The starting design is a 126-residue nanobody that sits against a mostly helical, acidic surface of the Beta-catenin-like protein 1 N-terminal domain-containing protein from Amphimedon queenslandica. All structures here are models of the complex, and all binding outcomes are predicted from them, not measured.

Target: MPEGELTDEQKLKLLQNLSDDEDENPEVLDAGAVKRMLLSFEKQVLKNQEMRIKFPDQPDKFMESELELNDEIQSLHIISTVPQYYSLLIGARTINTLCGLLTHDNSDICIAVIDLLQELTDTSSIDETEYTEALVEELLNEKVRKY

Starting binder: DVQLVESGGGLVQAGGSLRLSCAASGFTFSDYSMYWGRQAPGKGREWVSGISRNGNMIAYASSVKGRFTISRDNAKNTLYLQMNNLKPEDTALYYCVKKSRSYGGGLSGDDDYDYWGQGTQVTVSS

Predicted starting complex, target first:
């Protein structure tokens, strides 16, 4: 099956067959999906930490985990489209984990985190700034900014 | 179905060059890091190179750094490996690899299903 868009027929079948009790997986970013994304991110952070600890002078053995960590960080950008779920980032302590990564030895990881935090705190396209304010408060409470 | 089809292997003299391609289908290619691995006769699989989904992060095994260049074309769903200054120790079956993402696939990402192509043979004669 080619990757890419569903055909018009496939889209129509999906809509017409919604009466079936199958585990539907709509293309909506809901709270459950966000929680799973955050868990996946946290897990990859731990895996990268473990690989660097186990192989501290052997980049050939830990660099794969850094590419995967980078991709996990990139995947979190979509959360900026659902700021009503920023409370999940706070509750899962994801902001704390992101701040810890700002001192990562791989500067590409640090840059990826900065870019993500900049997007999540950007209010230019958001009418409800209360969500970004809560996120900014959590960032300010993190001790990474206070040596 | 995920399909990864490698091509471009062959027999080449030491010091020569080859360019491998991997045609990917069955998944959204631009959402995933992609990798090249290899397996020499009688040895285990070896990580060779990886590239992030948008190409902003690239890594190489120390044995190939400076000689091999990984790239991708997300519009064509294709991964590439340019191999220059080939050595007999580069002789191996080369695989295109898609690693599973742990989100949505379970909480044990290390055990998630990875996809490897059939491979393309590279043989470097001295």
């Amino acid at each position: 099956m080619p990757e890419g868009e569903l055909t018009d027929e496939q889209k129509l079948k999906l809509l017409q067959n919604l009466s079936d009790d199958e585990d539907e997986n709509p293309e909506v970013l809901d709270a459950g999906a966000v929680k799973r994304m955050l868990l996946s991110f946290e897990k990859q952070v731990l895996k990268n930490q473990e690989m660097r600890i186990k192989f501290p002078d052997q980049p050939d053995k830990f660099m794969e985990s850094e590419l995967e960590l980078n991709d996990e960080i990139q995947s979190l950008h979509i959360i900026s489209t659902v700021p009503q779920y920023y409370s999940l980032l706070i509750g899962a302590r994801t902001i704390n984990t992101l701040c810890g990564l700002l001192t990562h030895d791989n500067s590409d990881i640090c840059i990826a985190v900065i870019d993500l935090l900049q997007e999540l705190t950007d209010t230019s396209s958001i009418d409800e700034t209360e969500y970004t304010e809560a996120l900014v408060e959590e960032l300010l409470n993190e001790k990474v900014r206070k040596y | 179905d995920v399909q990864l089809v490698e091509s471009g292997g062959g027999l080449v003299q030491a010091g020569g060059s080859l360019r491998l391609s991997c045609a990917a289908s069955g998944f959204t290619f631009s959402d995933y890091s992609m990798y090249w691995g290899r397996q020499a006769p009688g040895k285990g699989r070896e990580w060779v190179s990886g590239i992030s989904r948008n190409g902003n992060m690239i890594a190489y095994a120390s044995s190939v750094k400076g000689r091999f260049t990984i790239s991708r074309d997300n519009a064509k769903n294709t991964l590439y490996l340019q191999m220059n200054n080939l050595k007999p120790e580069d002789t191996a079956l080369y695989y295109c690899v898609k690693k599973s993402r742990s989100y949505g696939g379970g909480l044990s990402g290390d055990d998630d299903y990875d996809y490897w192509g059939q491979g393309t043979q590279v043989t470097v004669s001295s």

Numbering is sequential along each chain, with no antibody scheme. The binder's CDR1 and CDR2 cover the target helix around L67, with S33 and R53 hydrogen-bonding to target D71. From CDR3, K99 forms a salt bridge with target E64, while framework S62 hydrogen-bonds to target D60. All swaps are in the binder, each made on the current lead.

The first variant is Y35V/S52D/D110T. Y35 in CDR1 rests against target E64 and E68, hydrogen-bonding to the latter; S52 in CDR2 grazes target L67, N70 and D71; D110 in CDR3 has no steady contact. Predicted recognition of the target is poorer, so the starting design stays. No reliable pose emerges. Losing the tyrosine or placing an acid near D71 could each hurt, but the swaps cannot be separated.

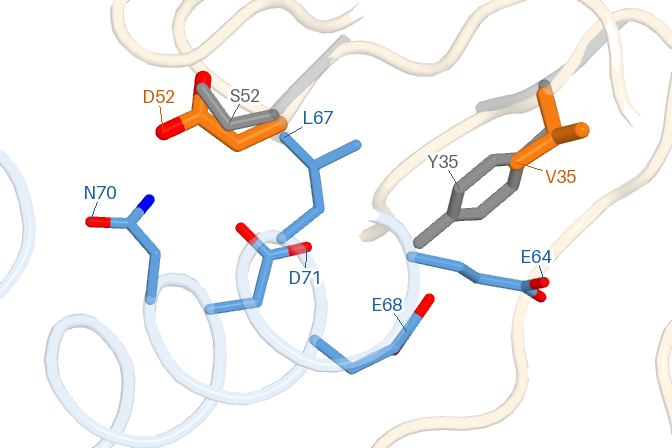
Y35V and S52D laid onto the earlier pose, with old side chains gray, new ones orange and target E64, L67, E68, N70 and D71 blue. Throughout, dashed lines are the polar contacts of just the one model drawn; the text counts only contacts that most of the models share.

Y35R replaces the same tyrosine, beside target E64 and E68, with a positive side chain. The binder likely ranks above the starting design, and this becomes the current lead. R35 forms a salt bridge with target E64 and lies against L67. The pose shifts, adding a hydrogen bond from framework W47 to E64 while giving up some contact with D71. Charge pairing on this acidic helix probably explains the gain.

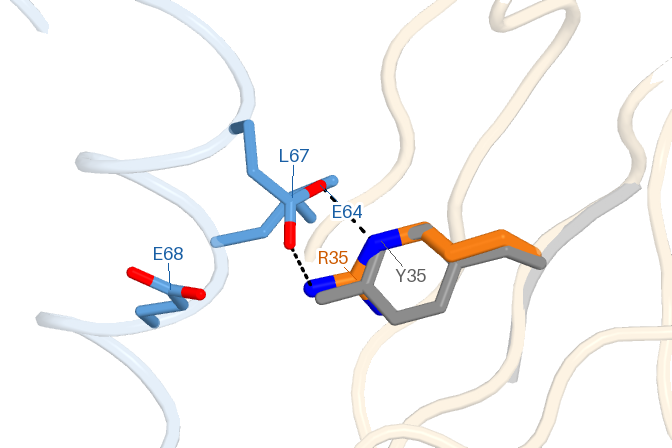
Y35R with target E64, L67 and E68, the old binder laid onto the new pose.

M57Q changes a CDR2 methionine nestled among target E66, L67, N70 and D108. My read is a probable large loss in affinity, and M57 stays. The model finds no dependable placement. Glutamine is similar in length, but its polar amide presumably cannot replace methionine's nonpolar contact.

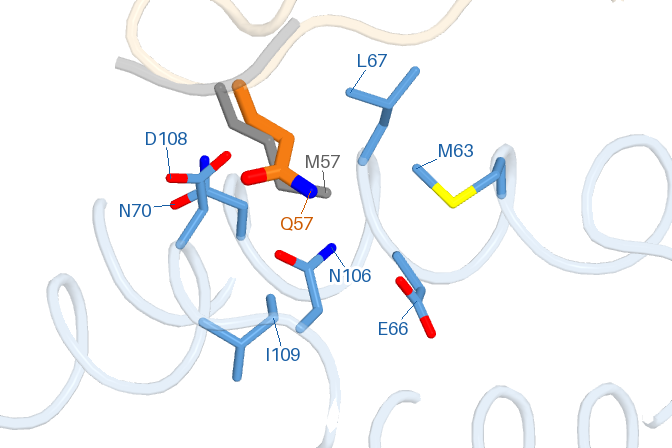
M57Q with target M63, E66, L67, N70, N106, D108 and I109.

R35Y/G109D/Y113K removes the arginine paired with target E64 and alters two CDR3 residues without steady target contacts. Modelled recognition is far poorer, and the variant is dropped. In a shifted pose, Y35 contacts only target L67, and W47 loses its bond to E64; D109 and K113 remain unengaged. The missing salt bridge is a plausible cause, though the CDR3 swaps may contribute.

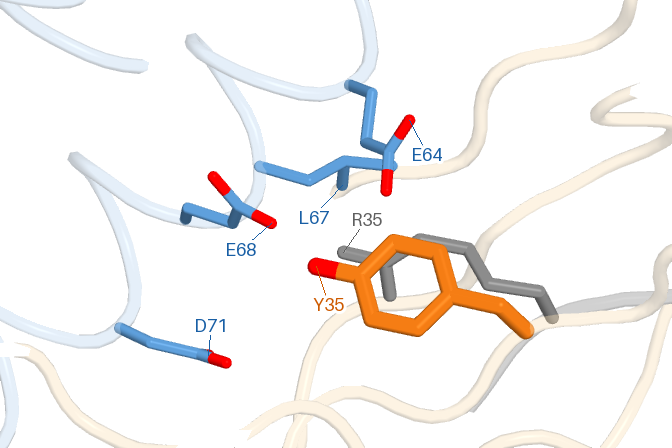
R35Y with target E64, L67, E68 and D71.

I51P alters a CDR2 residue that only brushes target L67. The binder likely ranks alongside the current lead, which is retained. Proline makes the same faint contact. As the pose shifts, binder Y103 meets target D71 and E72 while W47 loses its hydrogen bond, changes that may offset each other.

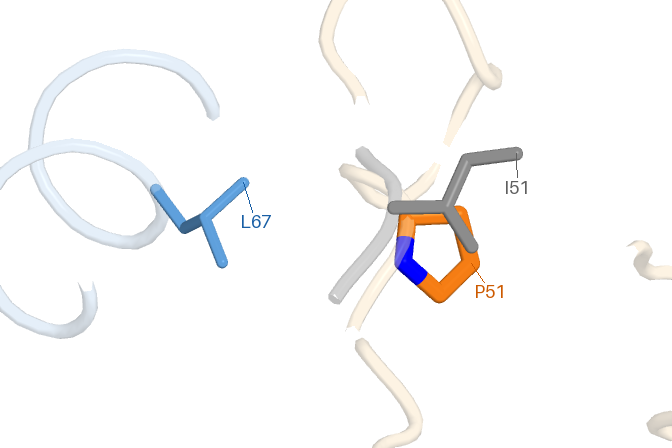
I51P with target L67.

D31H swaps a CDR1 aspartate that has no lasting hold on the target. I expect no real difference in affinity, and the lead is unchanged. Histidine also stays clear, which probably explains the tolerance. Binder R53 gains a salt bridge with target D71, without evident benefit.

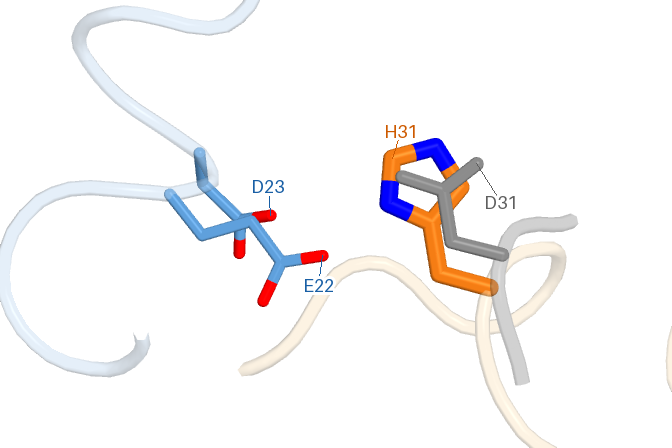
D31H with target E22 and D23.

S52Y puts an aromatic ring where serine skims target L67, N70 and D71. Predicted recognition is much poorer, so the swap is discarded. No convincing pose is found, suggesting too little room for tyrosine against the helix.

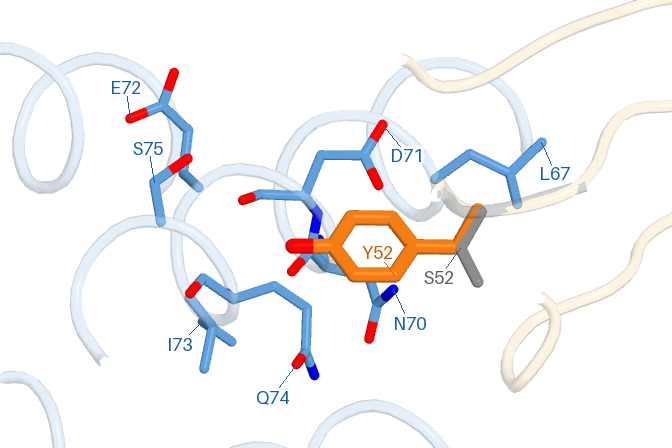
S52Y laid onto the earlier pose, with target L67 and N70 through S75.

G50S adds a small side chain to a CDR2 glycine lightly touching target L67. The binder likely ranks far below the current lead, and glycine stays. The complex has no trustworthy pose. Even serine may crowd this spot or disturb the binder's local structure.

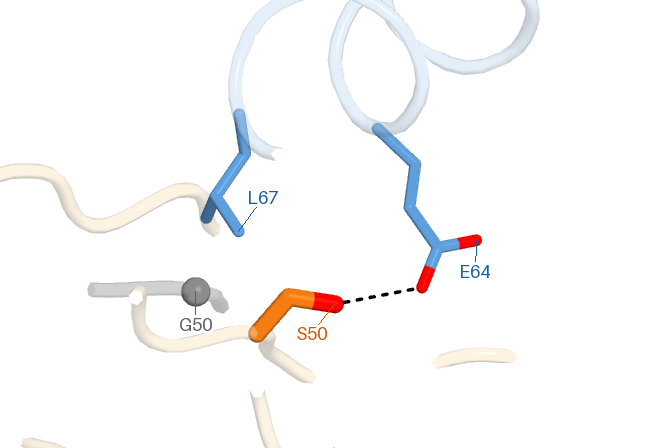
G50S with target E64 and L67.

S52T adds a methyl group to the serine at the edge of target L67, N70 and D71. This looks like a probable gain in affinity, and it becomes the current lead. With a shift in pose, T52 settles against all three, and binder R53 forms a salt bridge with D71. Threonine seems to fill a gap that serine leaves open and tyrosine overfills.

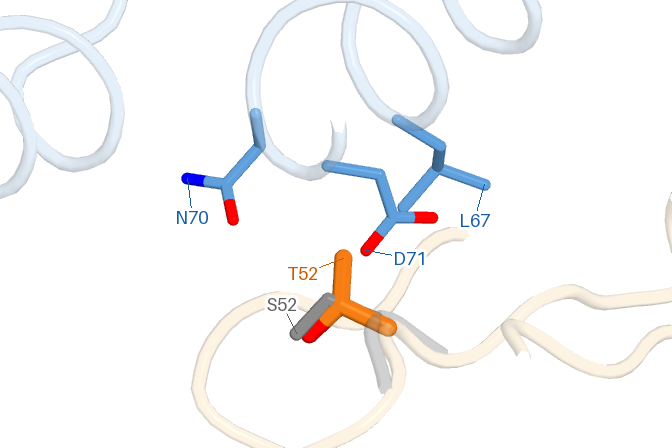
S52T with target L67, N70 and D71.

R35L trades the arginine that contacts target E64 and L67 for a nonpolar residue. Computed recognition is far poorer, and R35 is kept. The binder cannot be placed with confidence. Leucine offers the nearby glutamates neither arginine's charge nor tyrosine's hydrogen bond, which likely accounts for the loss.

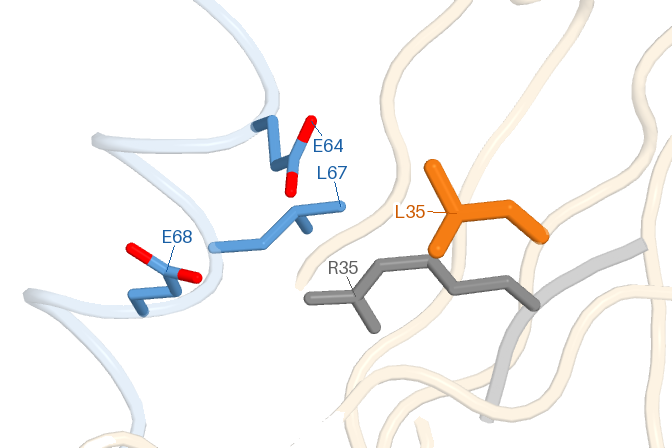
R35L with target E64, L67 and E68.

N56K/I58L/L107Y spans two loops. In CDR2, N56 hydrogen-bonds to target N70 and I58 grazes target L67; L107 in CDR3 has no steady contact. The binder likely ranks above the current lead, and all three swaps carry forward. K56 loses the hydrogen bond, L58 still only grazes, and Y107 stays unengaged. The contacts do not explain the gain, and no single swap can be credited.

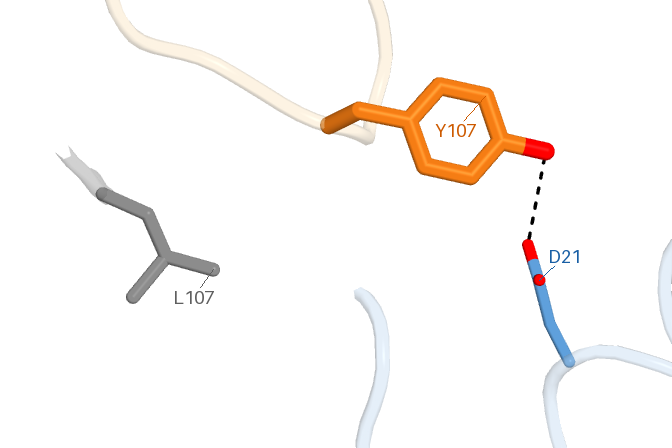
L107Y with target D21, the old binder laid onto the new pose.

Y107N replaces that newly introduced tyrosine, which has no regular target partner. My read is that affinity probably stays about the same, so Y107 remains. N107 brushes target E24, and the shifted pose loses a backbone hydrogen bond from binder S102 to target S40. An aromatic ring at 107 appears unnecessary.

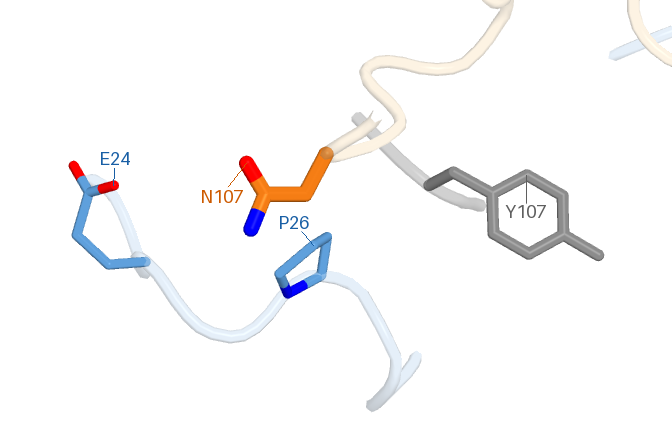
Y107N with target E24 and P26, the old binder laid onto the new pose.

S102I changes the CDR3 serine whose backbone bonds to target S40. Predicted recognition is better, making this the current lead. I102 itself only skims target E72, but binder R35 and R101 both gain salt bridges to target E68, and R101 hydrogen-bonds to target Q44. The benefit is probably indirect, with isoleucine favoring a loop shape that presents R101 to the target.

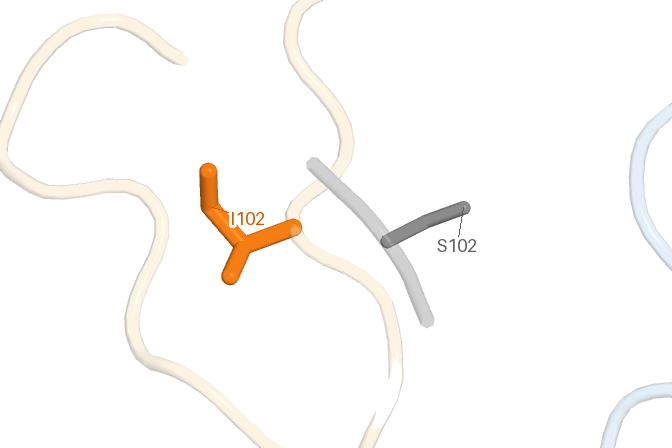
S102I in close-up, with no target residue near enough to be drawn.

G104E replaces a CDR3 glycine whose backbone hydrogen-bonds to target E72. The binder likely ranks below the current lead, and G104 stays. E104 makes no steady contact, and the newly gained bonds to target E68 and Q44 disappear. The loop may need glycine's flexibility, or the added acid may be repelled.

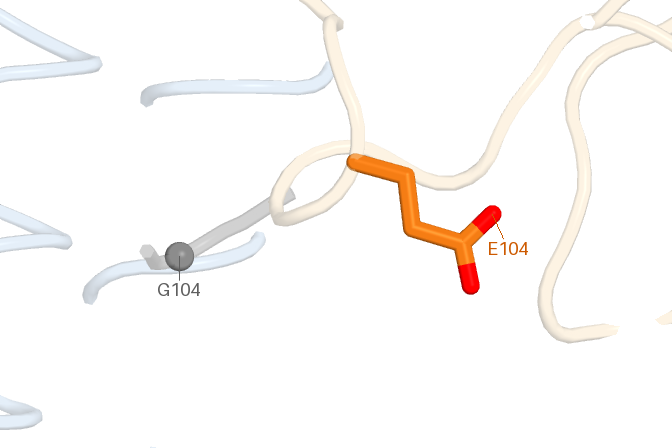
G104E with the old binder laid onto the new pose and no target residue near enough to be drawn.

G50L/R53K/R101Q alters the glycine beside target L67 and two arginines. R53 forms a salt bridge and hydrogen bonds with target D71 and also bonds to S75; R101 pairs with target E68 and E72 and bonds to Q44. I expect a large loss in affinity, and none of the swaps is kept. No credible pose results. Weakened arginine networks could be responsible, but G50S suggests that the position 50 swap might suffice.

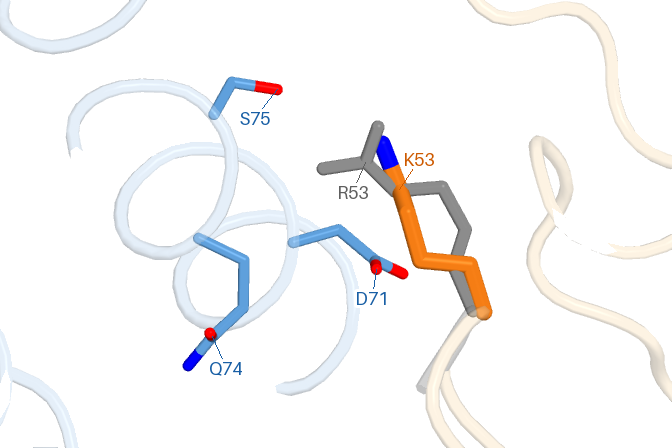
R53K laid onto the earlier pose, with target D71, Q74 and S75.

G50E places an acid at the glycine next to target L67. Modelled recognition is far poorer, and the lead stands. The binder adopts a different pose, with E50 against target I78 and T81. Small polar, nonpolar and acidic replacements all appear in much poorer variants, pointing to a lack of room at position 50.

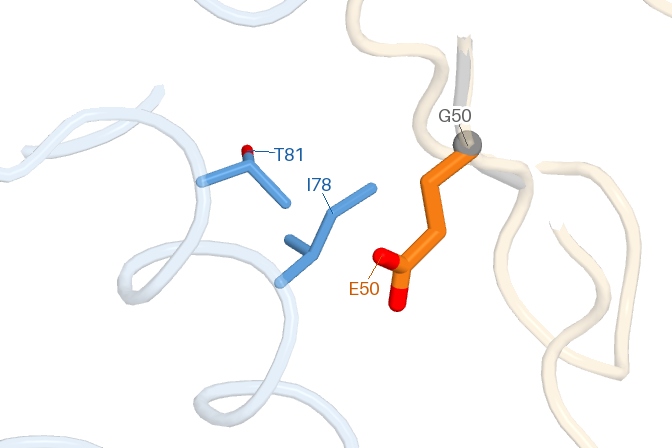
G50E with target I78 and T81, the old binder laid onto the new pose.

The best design overall carries Y35R/S52T/N56K/I58L/S102I/L107Y. It is predicted to bind far better than the starting design, with a confidently modelled interface.

Final binder: DVQLVESGGGLVQAGGSLRLSCAASGFTFSDYSMRWGRQAPGKGREWVSGITRNGKMLAYASSVKGRFTISRDNAKNTLYLQMNNLKPEDTALYYCVKKSRIYGGGYSGDDDYDYWGQGTQVTVSS

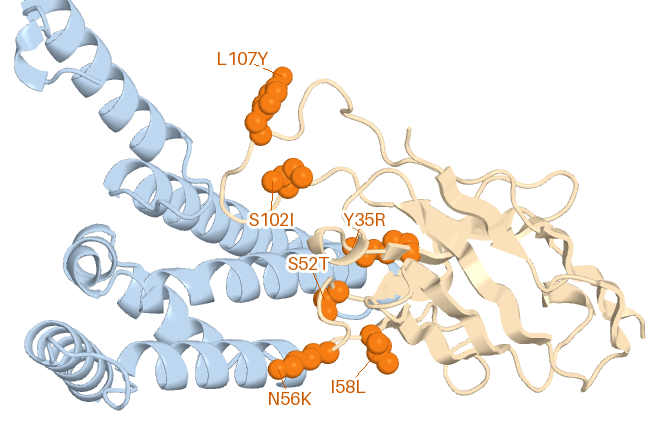
The final complex, with the target pale blue, the binder pale orange and side chains that differ from the start as orange spheres.

The predictions favor a binder that meets the target's acidic helix with positive side chains: R35 and K99 at target E64, R35 and R101 at E68, R101 at E72, and R53 at D71. Of these, only position 35 is tested alone, and arginine does best there. Around target L67 they favor a close fit, with glycine at binder position 50, threonine at 52 and methionine at 57. In CDR3, I102 and G104 appear to support the charge network, while Y103 lies against target E68, D71 and E72. Framework W47 and S62 add hydrogen bonds to target E64 and D60.

Binder positions 31, 51 and 107 tolerate the swaps tried. The predictions argue against a side chain at 50, a bulky ring at 52, a polar amide at 57, leucine at 35 and an acid at 104.